# Fitting a minibinder to an ESX-1 secretion-associated protein

A glycine sat partway along one of the target's helices, and with no side chain, it left a low spot between small alanines and a bulkier histidine and methionine. It belonged to an ESX-1 secretion-associated protein from Mycobacteroides, and our subject is the 66-residue minibinder modelled across it.

The target's sequence: MAPPEVPREPHKFDYNSLPEADRKRLEAQARTTLHMEPEAGQTMAKLMLDAEHQIDQAIEKARSCDVHEGFNPQLSTGNDVTQHYGRETKLALAELTAAKAGCAHMADQFLAMEYAYLNTEANNSTKFDKWKGQDGQDSTWIEV

The starting binder: MSREGIEFLKRLNEEYKELAKSKSSLYMFRMFAKELIQEFRDAGLSVDDAEKIFDEAEAEMEKRLQ

Here is the predicted structure of the unmutated complex.
Amino acid sequence: MAPPEVPREPHKFDYNSLPEADRKRLEAQARTTLHMEPEAGQTMAKLMLDAEHQIDQAIEKARSCDVHEGFNPQLSTGNDVTQHYGRETKLALAELTAAKAGCAHMADQFLAMEYAYLNTEANNSTKFDKWKGQDGQDSTWIEV
Amino acid sequence: MSREGIEFLKRLNEEYKELAKSKSSLYMFRMFAKELIQEFRDAGLSVDDAEKIFDEAEAEMEKRLQ
């Protein structure tokens, strides 16, 4: 059973809230893309969001789970997780945290690429209304 | 790199390859790889294993999308 088709708070992207230099860079990149399939940016952004959620689950599991399951703690339970797996667990958490940040940024970037591509196409084929570029309520950050 | 980190990146890259249908998907993959590598660098993490993982996935995608 899938939830309702429209997420209540999807990653909302406000292209016009990006700094102008970033928008111009994205539009230049869009012009160099050979063919951007419809919804390609949205599809890859959704992959990045799914990856973020998987990372959150992995981080939560690592922090709440005894990562040495089945092993007797050398002292008592409760305080040995970071000591016994300190370097490896710490490294894994740092890597997953960095990966989460990258996925979040790329979700934004992929949506921005799609909007920049559409704006480039609109300028080439139809008159673009300035008001339509100011989408109101959303932040530039994709919610996790 | 940790085992968890390696497994996550490999899994993500496999899902990406499954969705990648065009040369624009390859361009976007290169952007993603570059961003993730930079996040590792900014966090003070080694990037050697991640670079290998992304290079291998990119090469496979290039072969599929020729």

Every structure and binding outcome here was computed, and none was measured.

The binder laid two helices on the target. The first presented Phe8, Leu12, Tyr16 and Leu19 to a largely nonpolar surface. The second ran from a cluster of target methionines, past that glycine, Gly102, toward target Glu95. At each step, a script made a few changes to the binder, always starting from the best design so far. We will call that design the current lead and compare each variant with it.

## Ala20Leu/Tyr27Arg/Leu36Phe

Ala20Leu/Tyr27Arg/Leu36Phe ranked about level with the starting design, which remained the current lead. On the second helix, position 27 traded packing against target Met113 for a hydrogen bond to the backbone of target Thr33. Phe36 kept target Ala99 but lost Gly102, and Leu20 found no lasting partner. Gains and losses may have cancelled.

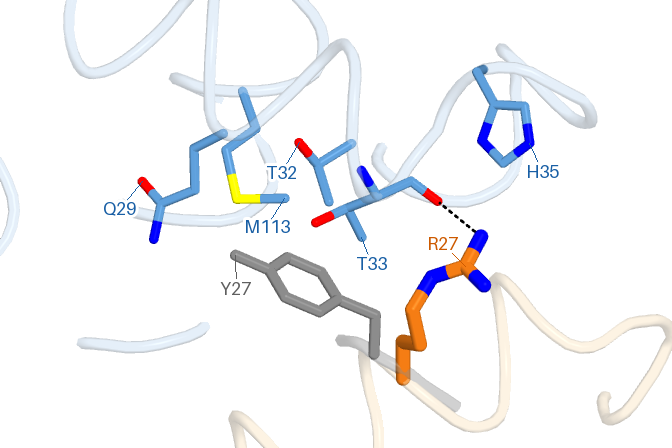
Tyr27Arg near target Thr33 and Met113, with the old side chain in gray, the new one in orange and target residues in blue. Only one of the repeated predictions is pictured each time, with dashes for its possible hydrogen bonds; only those that persist from model to model count as bonds in the text.

## Leu19Glu/Leu36Ile

Leu19Glu/Leu36Ile was predicted to be very harmful and was dropped. The variant could not be placed reliably, so we have only the old contacts to go on. Leu19 had rested on target Thr43, Met44 and Leu47, where a short, charged side chain plausibly fitted poorly. Isoleucine, less suited to helices than leucine, may have added to the cost.

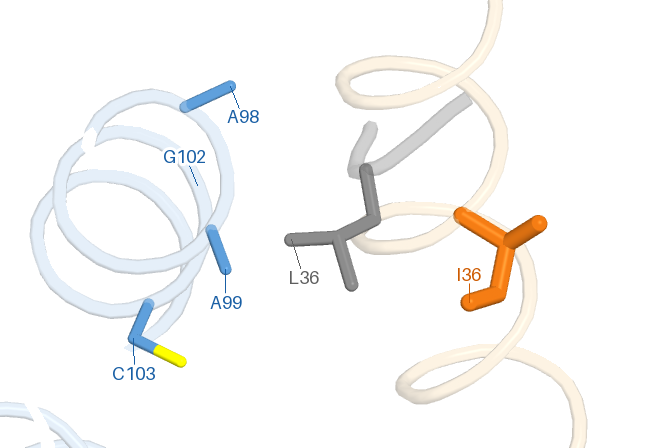
Leu36Ile laid onto the earlier design's pose, beside target Ala99 and Gly102.

## Leu12Phe/Met28Leu

With Leu12Phe/Met28Leu, predicted affinity decreased, and the current lead stayed. Phe12 added target Met48 to its partners, while Leu28 touched the same residues as the methionine had. Elsewhere, though, binder Phe8 lost target Leu96, Tyr16 lost target Met48, and Glu35 lost target Gly102. Perhaps the new shapes nudged their neighbours off the surface.

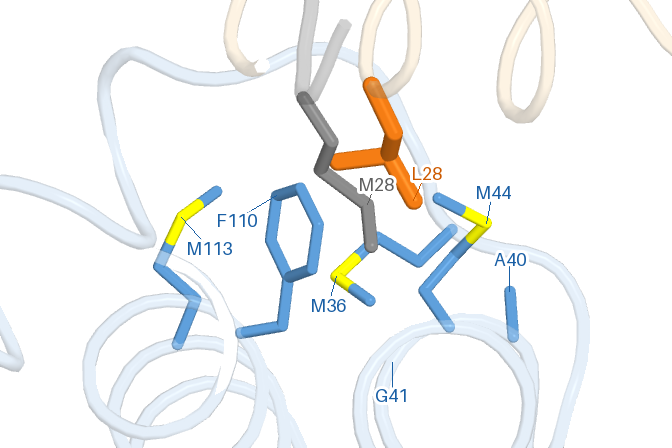
Met28Leu among target Ala40, Met44, Phe110 and Met113.

## Ser22Arg/Leu45Ala

Ser22Arg/Leu45Ala came out far behind in the prediction and was set aside, with no dependable model of the complex. Both positions lay in binder loops, Ser22 against target Glu37 and Leu45 against target Ala94 and Glu95. Alanine may have been too short to preserve that packing, although arginine's share could not be separated.

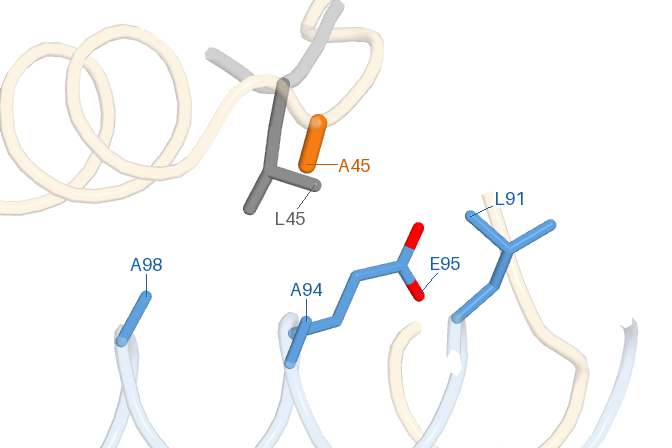
Leu45Ala opposite target Ala94 and Glu95.

## Glu15Ile/Tyr16Ser/Met28Trp

The next step, Glu15Ile/Tyr16Ser/Met28Trp, ranked far lower and was discarded. Tyr16 had covered target Met44, Leu47 and Met48, and serine held none of them. Trp28 reached target Met36 but left Ala40 and Met44. Ile15 did pick up target Leu47, yet binder Leu12 lost its packing. Uncovering so much nonpolar surface was a likely cause.

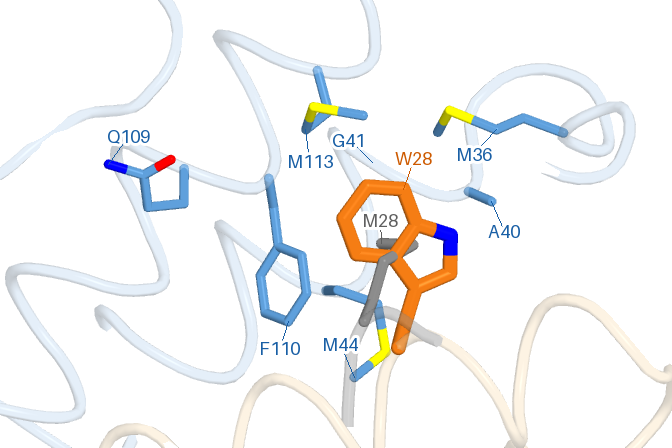
Met28Trp with target Met36, Met44, Phe110 and Met113.

## Glu39Leu/Leu45Val

Predicted affinity decreased sharply with Glu39Leu/Leu45Val, so neither change was kept. Glu39 had stretched across target Ala98, Ala101 and Gly102, whereas leucine met only Ala101. The shorter Val45 held target Glu95 but lost Ala94, and the binder's first helix also shed contacts. A greasier side chain at 39 had not meant closer packing.

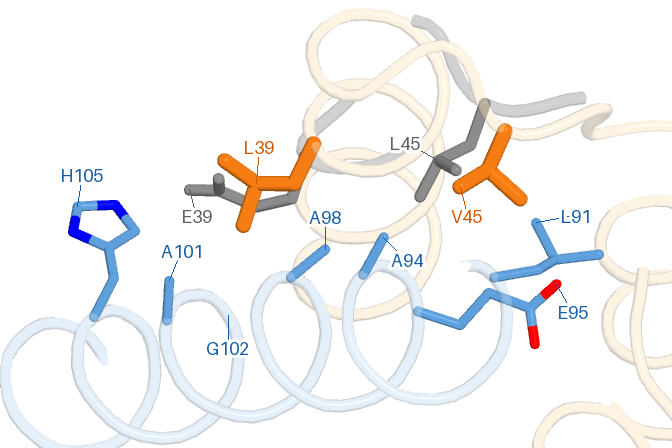
Glu39Leu/Leu45Val along target Ala94, Glu95, Ala98, Ala101 and Gly102.

## Leu12Lys/Lys21Met/Leu45Met

Leu12Lys/Lys21Met/Leu45Met ranked far below the current lead and went no further. No trustworthy binding arrangement emerged. Lysine brought a charge to a position that had faced nonpolar target Leu47 and Ala51, and burying an unpaired charge is generally costly. Methionine may also have disturbed the loop's fit at 45, while Lys21 had only grazed the target.

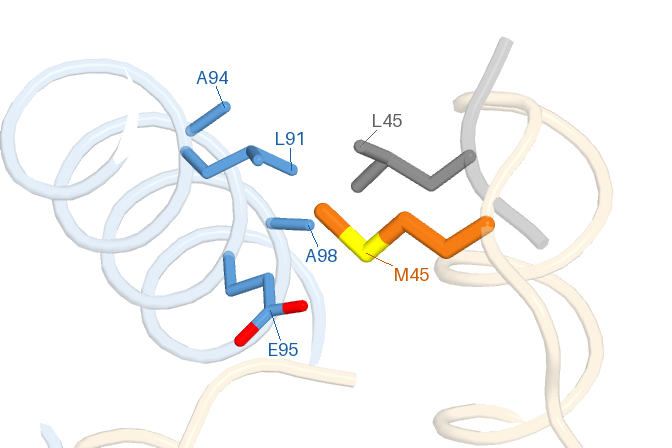
Leu45Met near target Leu91, Ala94 and Glu95.

## Tyr27His/Glu35Tyr/Ala43Leu

Tyr27His/Glu35Tyr/Ala43Leu, all on the second helix, was predicted to be strongly harmful and was rejected. The binder's placement became uncertain. Glu35 had lain against target Gly102, His105 and Met106, with a hydrogen bond to the histidine. A broad ring might have suited that space poorly, but the other changes could also have mattered.

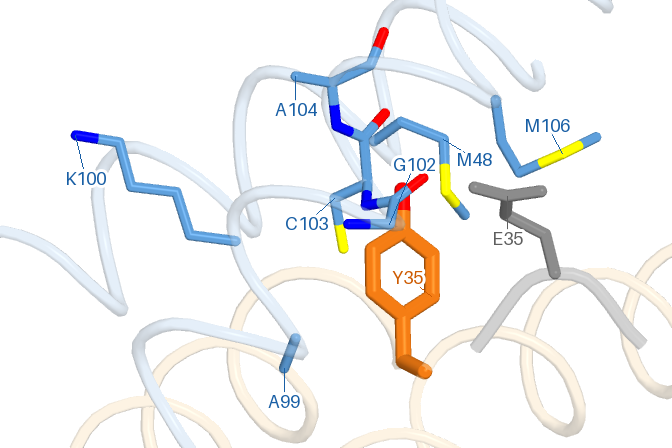
Glu35Tyr laid onto the earlier design's pose, near target Gly102, Cys103 and Met106.

## Leu36Glu/Glu39Gln

Leu36Glu/Glu39Gln came out ahead in the prediction and became the current lead. Glu36 rested on target Ala99 and Gly102, as leucine had, and Gln39 kept target Ala98, Ala101 and Gly102. Binder Phe32 lost target Cys103, so the contacts did not explain the gain. In effect, a negative charge had moved one helical turn. Both new side chains could plausibly lay their carbon stems on this shallow surface while keeping their polar tips in water.

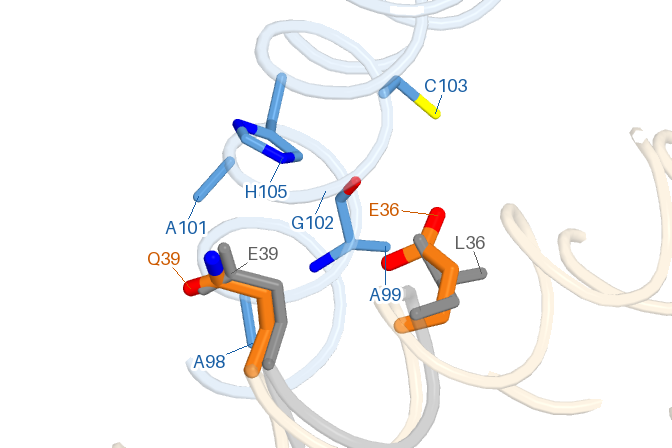
Leu36Glu/Glu39Gln over target Ala98, Ala99, Ala101 and Gly102.

## Met28Phe/Gln39Trp/Leu45Asn

Made on that new background, Met28Phe/Gln39Trp/Leu45Asn ranked far lower and was not retained. The model gave no reliable complex to inspect. Rigid rings had replaced flexible side chains facing target Met44 and Phe110 and the patch around target Gly102, while the loop had lost its leucine. Any of these could have spoiled the fit.

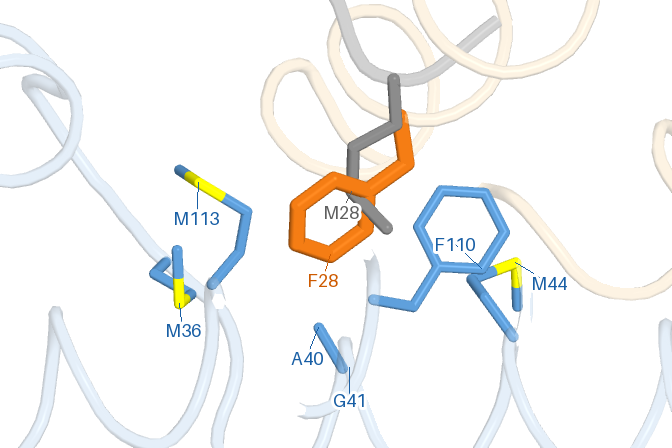
Met28Phe beside target Met44, Phe110 and Met113.

## Met1Tyr/Glu35His/Gln39Phe

Met1Tyr/Glu35His/Gln39Phe brought a large decrease in predicted affinity, leaving the current lead in place. Tyr1 still touched target Glu95. His35, however, lost target Gly102, and Phe39 exchanged target Ala98 for His105. The first helix gained some contacts, but its Phe8 left target Leu96. Rings over the shallow patch may have shifted the binder's seating.

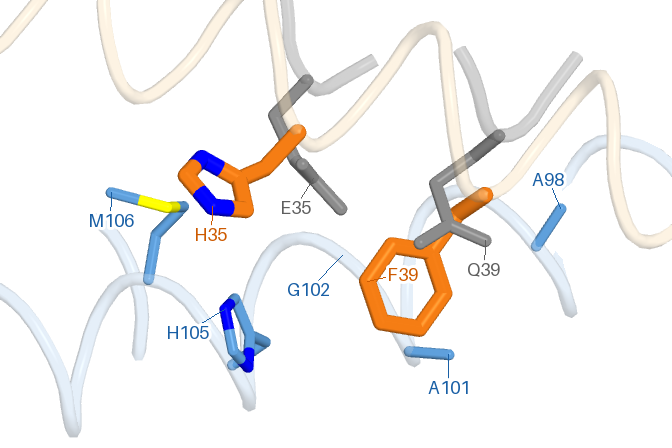
Glu35His/Gln39Phe facing target Ala101, Gly102, His105 and Met106.

## Leu12Asn/Ser25Glu/Met31Gln

Leu12Asn/Ser25Glu/Met31Gln was predicted to be helpful, and all three changes entered the current lead. Ser25 had hardly reached target Met44, but the longer glutamate packed against both Ala40 and Met44. Binder Phe32 also regained target Cys103.

Other contacts thinned. Asn12 only brushed the surface that leucine had covered, Gln31 kept target Met113 while releasing Met106 and Gln109, and binder Tyr16 lost target Met48. The added reach at 25 may have outweighed all this, but no variant isolated it.

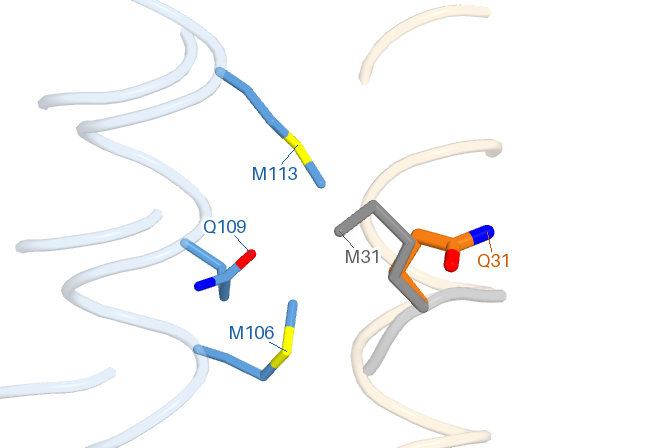
Met31Gln next to target Met106, Gln109 and Met113.

## Glu25Trp/Glu35Arg

Glu25Trp/Glu35Arg fell far behind in the prediction and was abandoned, without a credible bound structure. Tryptophan may have been too large for the spot against target Ala40 and Met44. Arginine, meanwhile, reversed the charge beside target His105, which could have been unfavourable in itself.

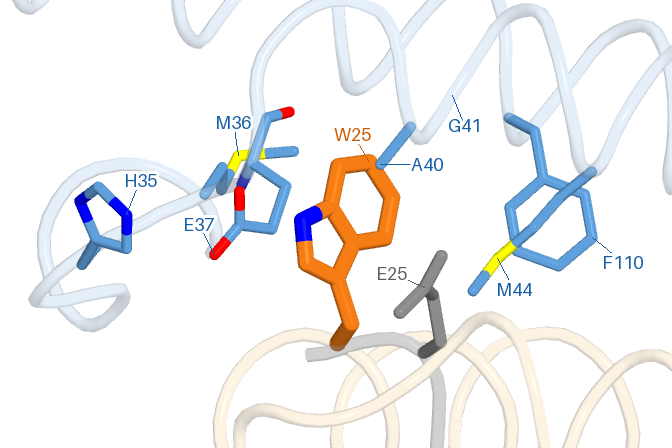
Glu25Trp near target Met36, Ala40 and Met44.

## Glu4Thr/Gly5Asn/Tyr27Asn

Glu4Thr/Gly5Asn/Tyr27Asn was predicted to be harmless, though it did not displace the current lead. Early in the first helix, position 4 switched from target Ala92 to Leu96, and Asn5 settled against target Glu95. Binder Ser2, Phe8 and Leu19 lost some packing in exchange. Tyr27 by then only skimmed target Gln29, so its ring probably had little to contribute.

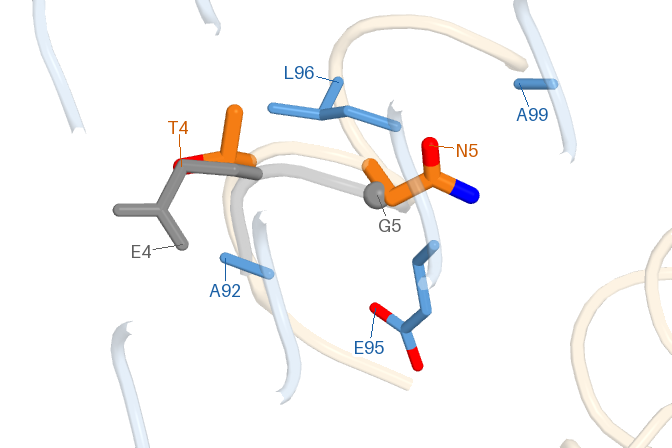
Glu4Thr/Gly5Asn beside target Ala92, Glu95 and Leu96.

## Glu15Asp/Leu19Lys/Phe40Met

Predicted affinity was essentially unchanged by Glu15Asp/Leu19Lys/Phe40Met, and the current lead stood. Lys19 preserved packing against target Met44 and Leu47, presumably through a carbon chain longer than that of the glutamate tried earlier. Asp15 stayed peripheral. Met40 gave up most of the phenylalanine's contact, and the second helix slipped off target Gly102, but a new hydrogen bond from binder Glu36 to the backbone of target Ala99 may have compensated.

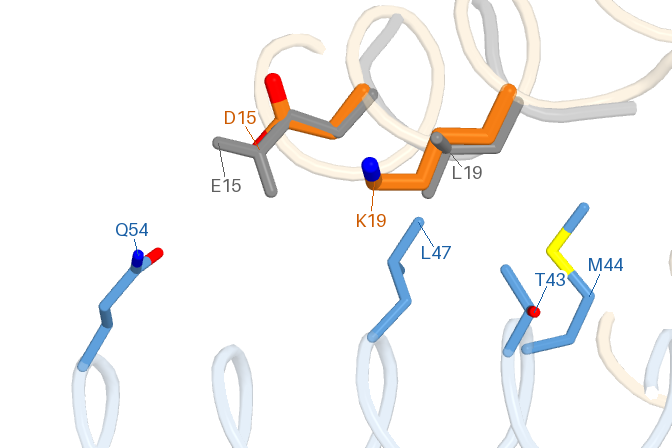
Glu15Asp/Leu19Lys opposite target Met44, Leu47 and Gln54.

## Phe8Tyr/Met28Phe

Phe8Tyr/Met28Phe ranked lower and was not carried forward. Tyr8 remained among target Ala51, Ile55, Leu96 and Ala99 but lost Cys103, and its hydroxyl may have been ill suited to that nonpolar pocket. Phe28, like the earlier tryptophan, left target Ala40 and Met44 and lay against Met36, Phe110 and Met113. Binder Glu25 lost target Ala40 as well.

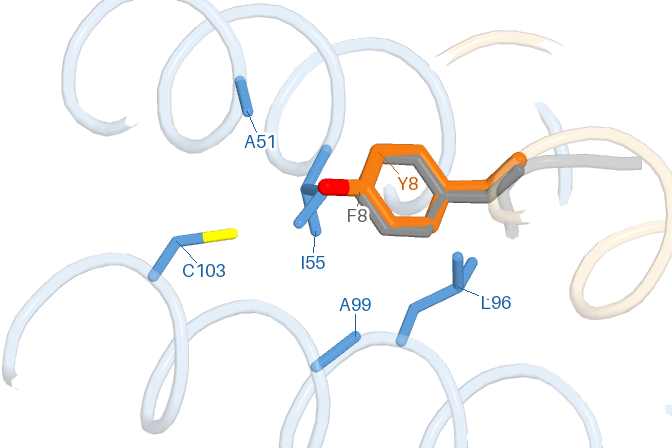
Phe8Tyr among target Ala51, Ile55, Leu96, Ala99 and Cys103.

## Glu4Leu/Glu25Leu/Gln39Phe

Glu4Leu/Glu25Leu/Gln39Phe was predicted to be highly harmful and was dropped, with the binding position unresolved. The three polar side chains had each rested on target alanines, among them Ala92, Ala40 and Ala98. Such low surfaces perhaps offered too little depth to bury leucine or phenylalanine.

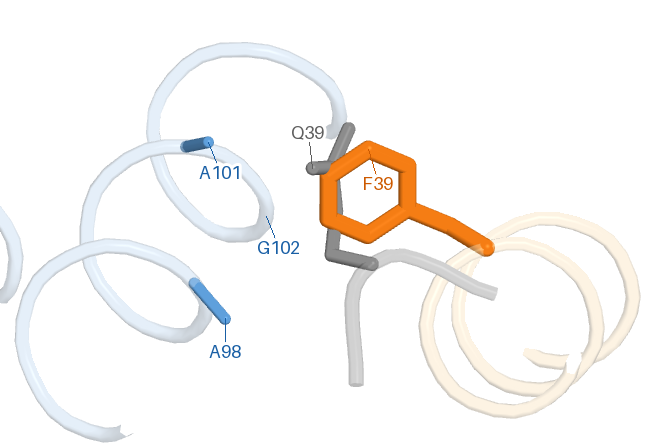
Gln39Phe above target Ala98, Ala101 and Gly102.

## Glu4Arg/Glu35Ser/Glu36Asp

With Glu4Arg/Glu35Ser/Glu36Asp, predicted affinity decreased steeply, and the current lead held. Arg4 formed a salt bridge with target Glu95, but binder Met1 and Ser2 lost packing nearby. Ser35 retained only target Met106, and Asp36 scarcely reached target Ala99 and Gly102. Aspartate had kept the charge at 36, suggesting that those contacts depended on length.

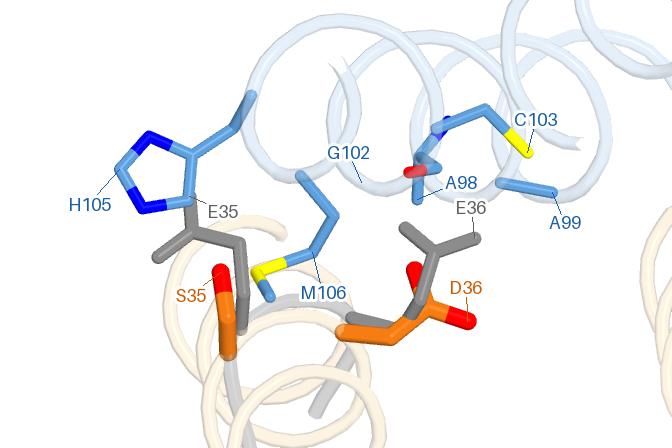
Glu35Ser/Glu36Asp facing target Ala99, Gly102, His105 and Met106.

## Leu12Asn/Ser25Glu/Met31Gln/Leu36Glu/Glu39Gln

The best design overall carried Leu12Asn/Ser25Glu/Met31Gln/Leu36Glu/Glu39Gln. It ranked higher than the start, and its interface was predicted with confidence.

Its sequence: MSREGIEFLKRNNEEYKELAKSKSELYMFRQFAKEEIQQFRDAGLSVDDAEKIFDEAEAEMEKRLQ

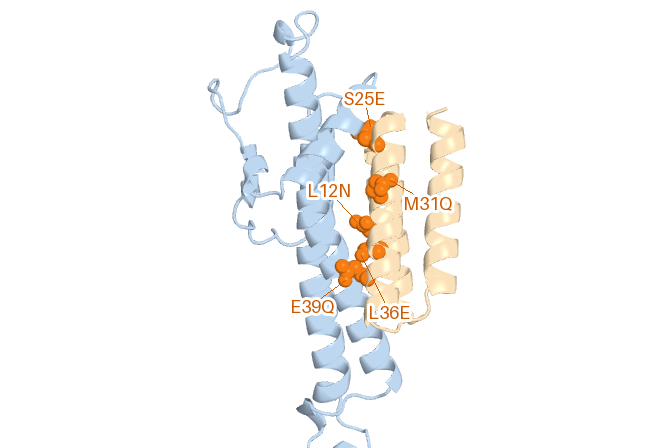
The whole final complex, with the target in pale blue, the binder in pale orange and side chains that differ from the start as orange spheres.

So what did this target want? Changes always came in groups, which made every lesson about a single position an inference. The predictions favored a nonpolar core: binder Phe8 in the pocket by target Ile55 and Leu96, Tyr16 over target Met44 and Leu47, and a flexible Met28 against target Ala40, Met44 and Phe110. Binder Phe32, never varied, covered target Met48, Cys103 and Met106. At one end, binder Ser2 hydrogen-bonded to target Glu95, against which Phe40 and Leu45 also packed. Position 19 accepted either leucine or lysine.

Around that core, the predictions favored long, unbranched polar side chains on the binder: glutamate at 25, 35 and 36, and glutamine at 39, the last three lying across target Gly102. Neutral polar residues were accommodated at binder positions 12 and 31.

As for what to avoid, every variant that replaced binder Met28, Glu35 or Leu45 ranked lower, as did every one that put leucine or an aromatic ring at 25 or 39. So did those that removed the ring at 16, added a hydroxyl at 8, introduced lysine at 12 or shortened 36 to aspartate. The predictions favored keeping the hydrophobic anchors and crossing the target's shallow glycine and alanine patch with slender side chains long enough to reach it.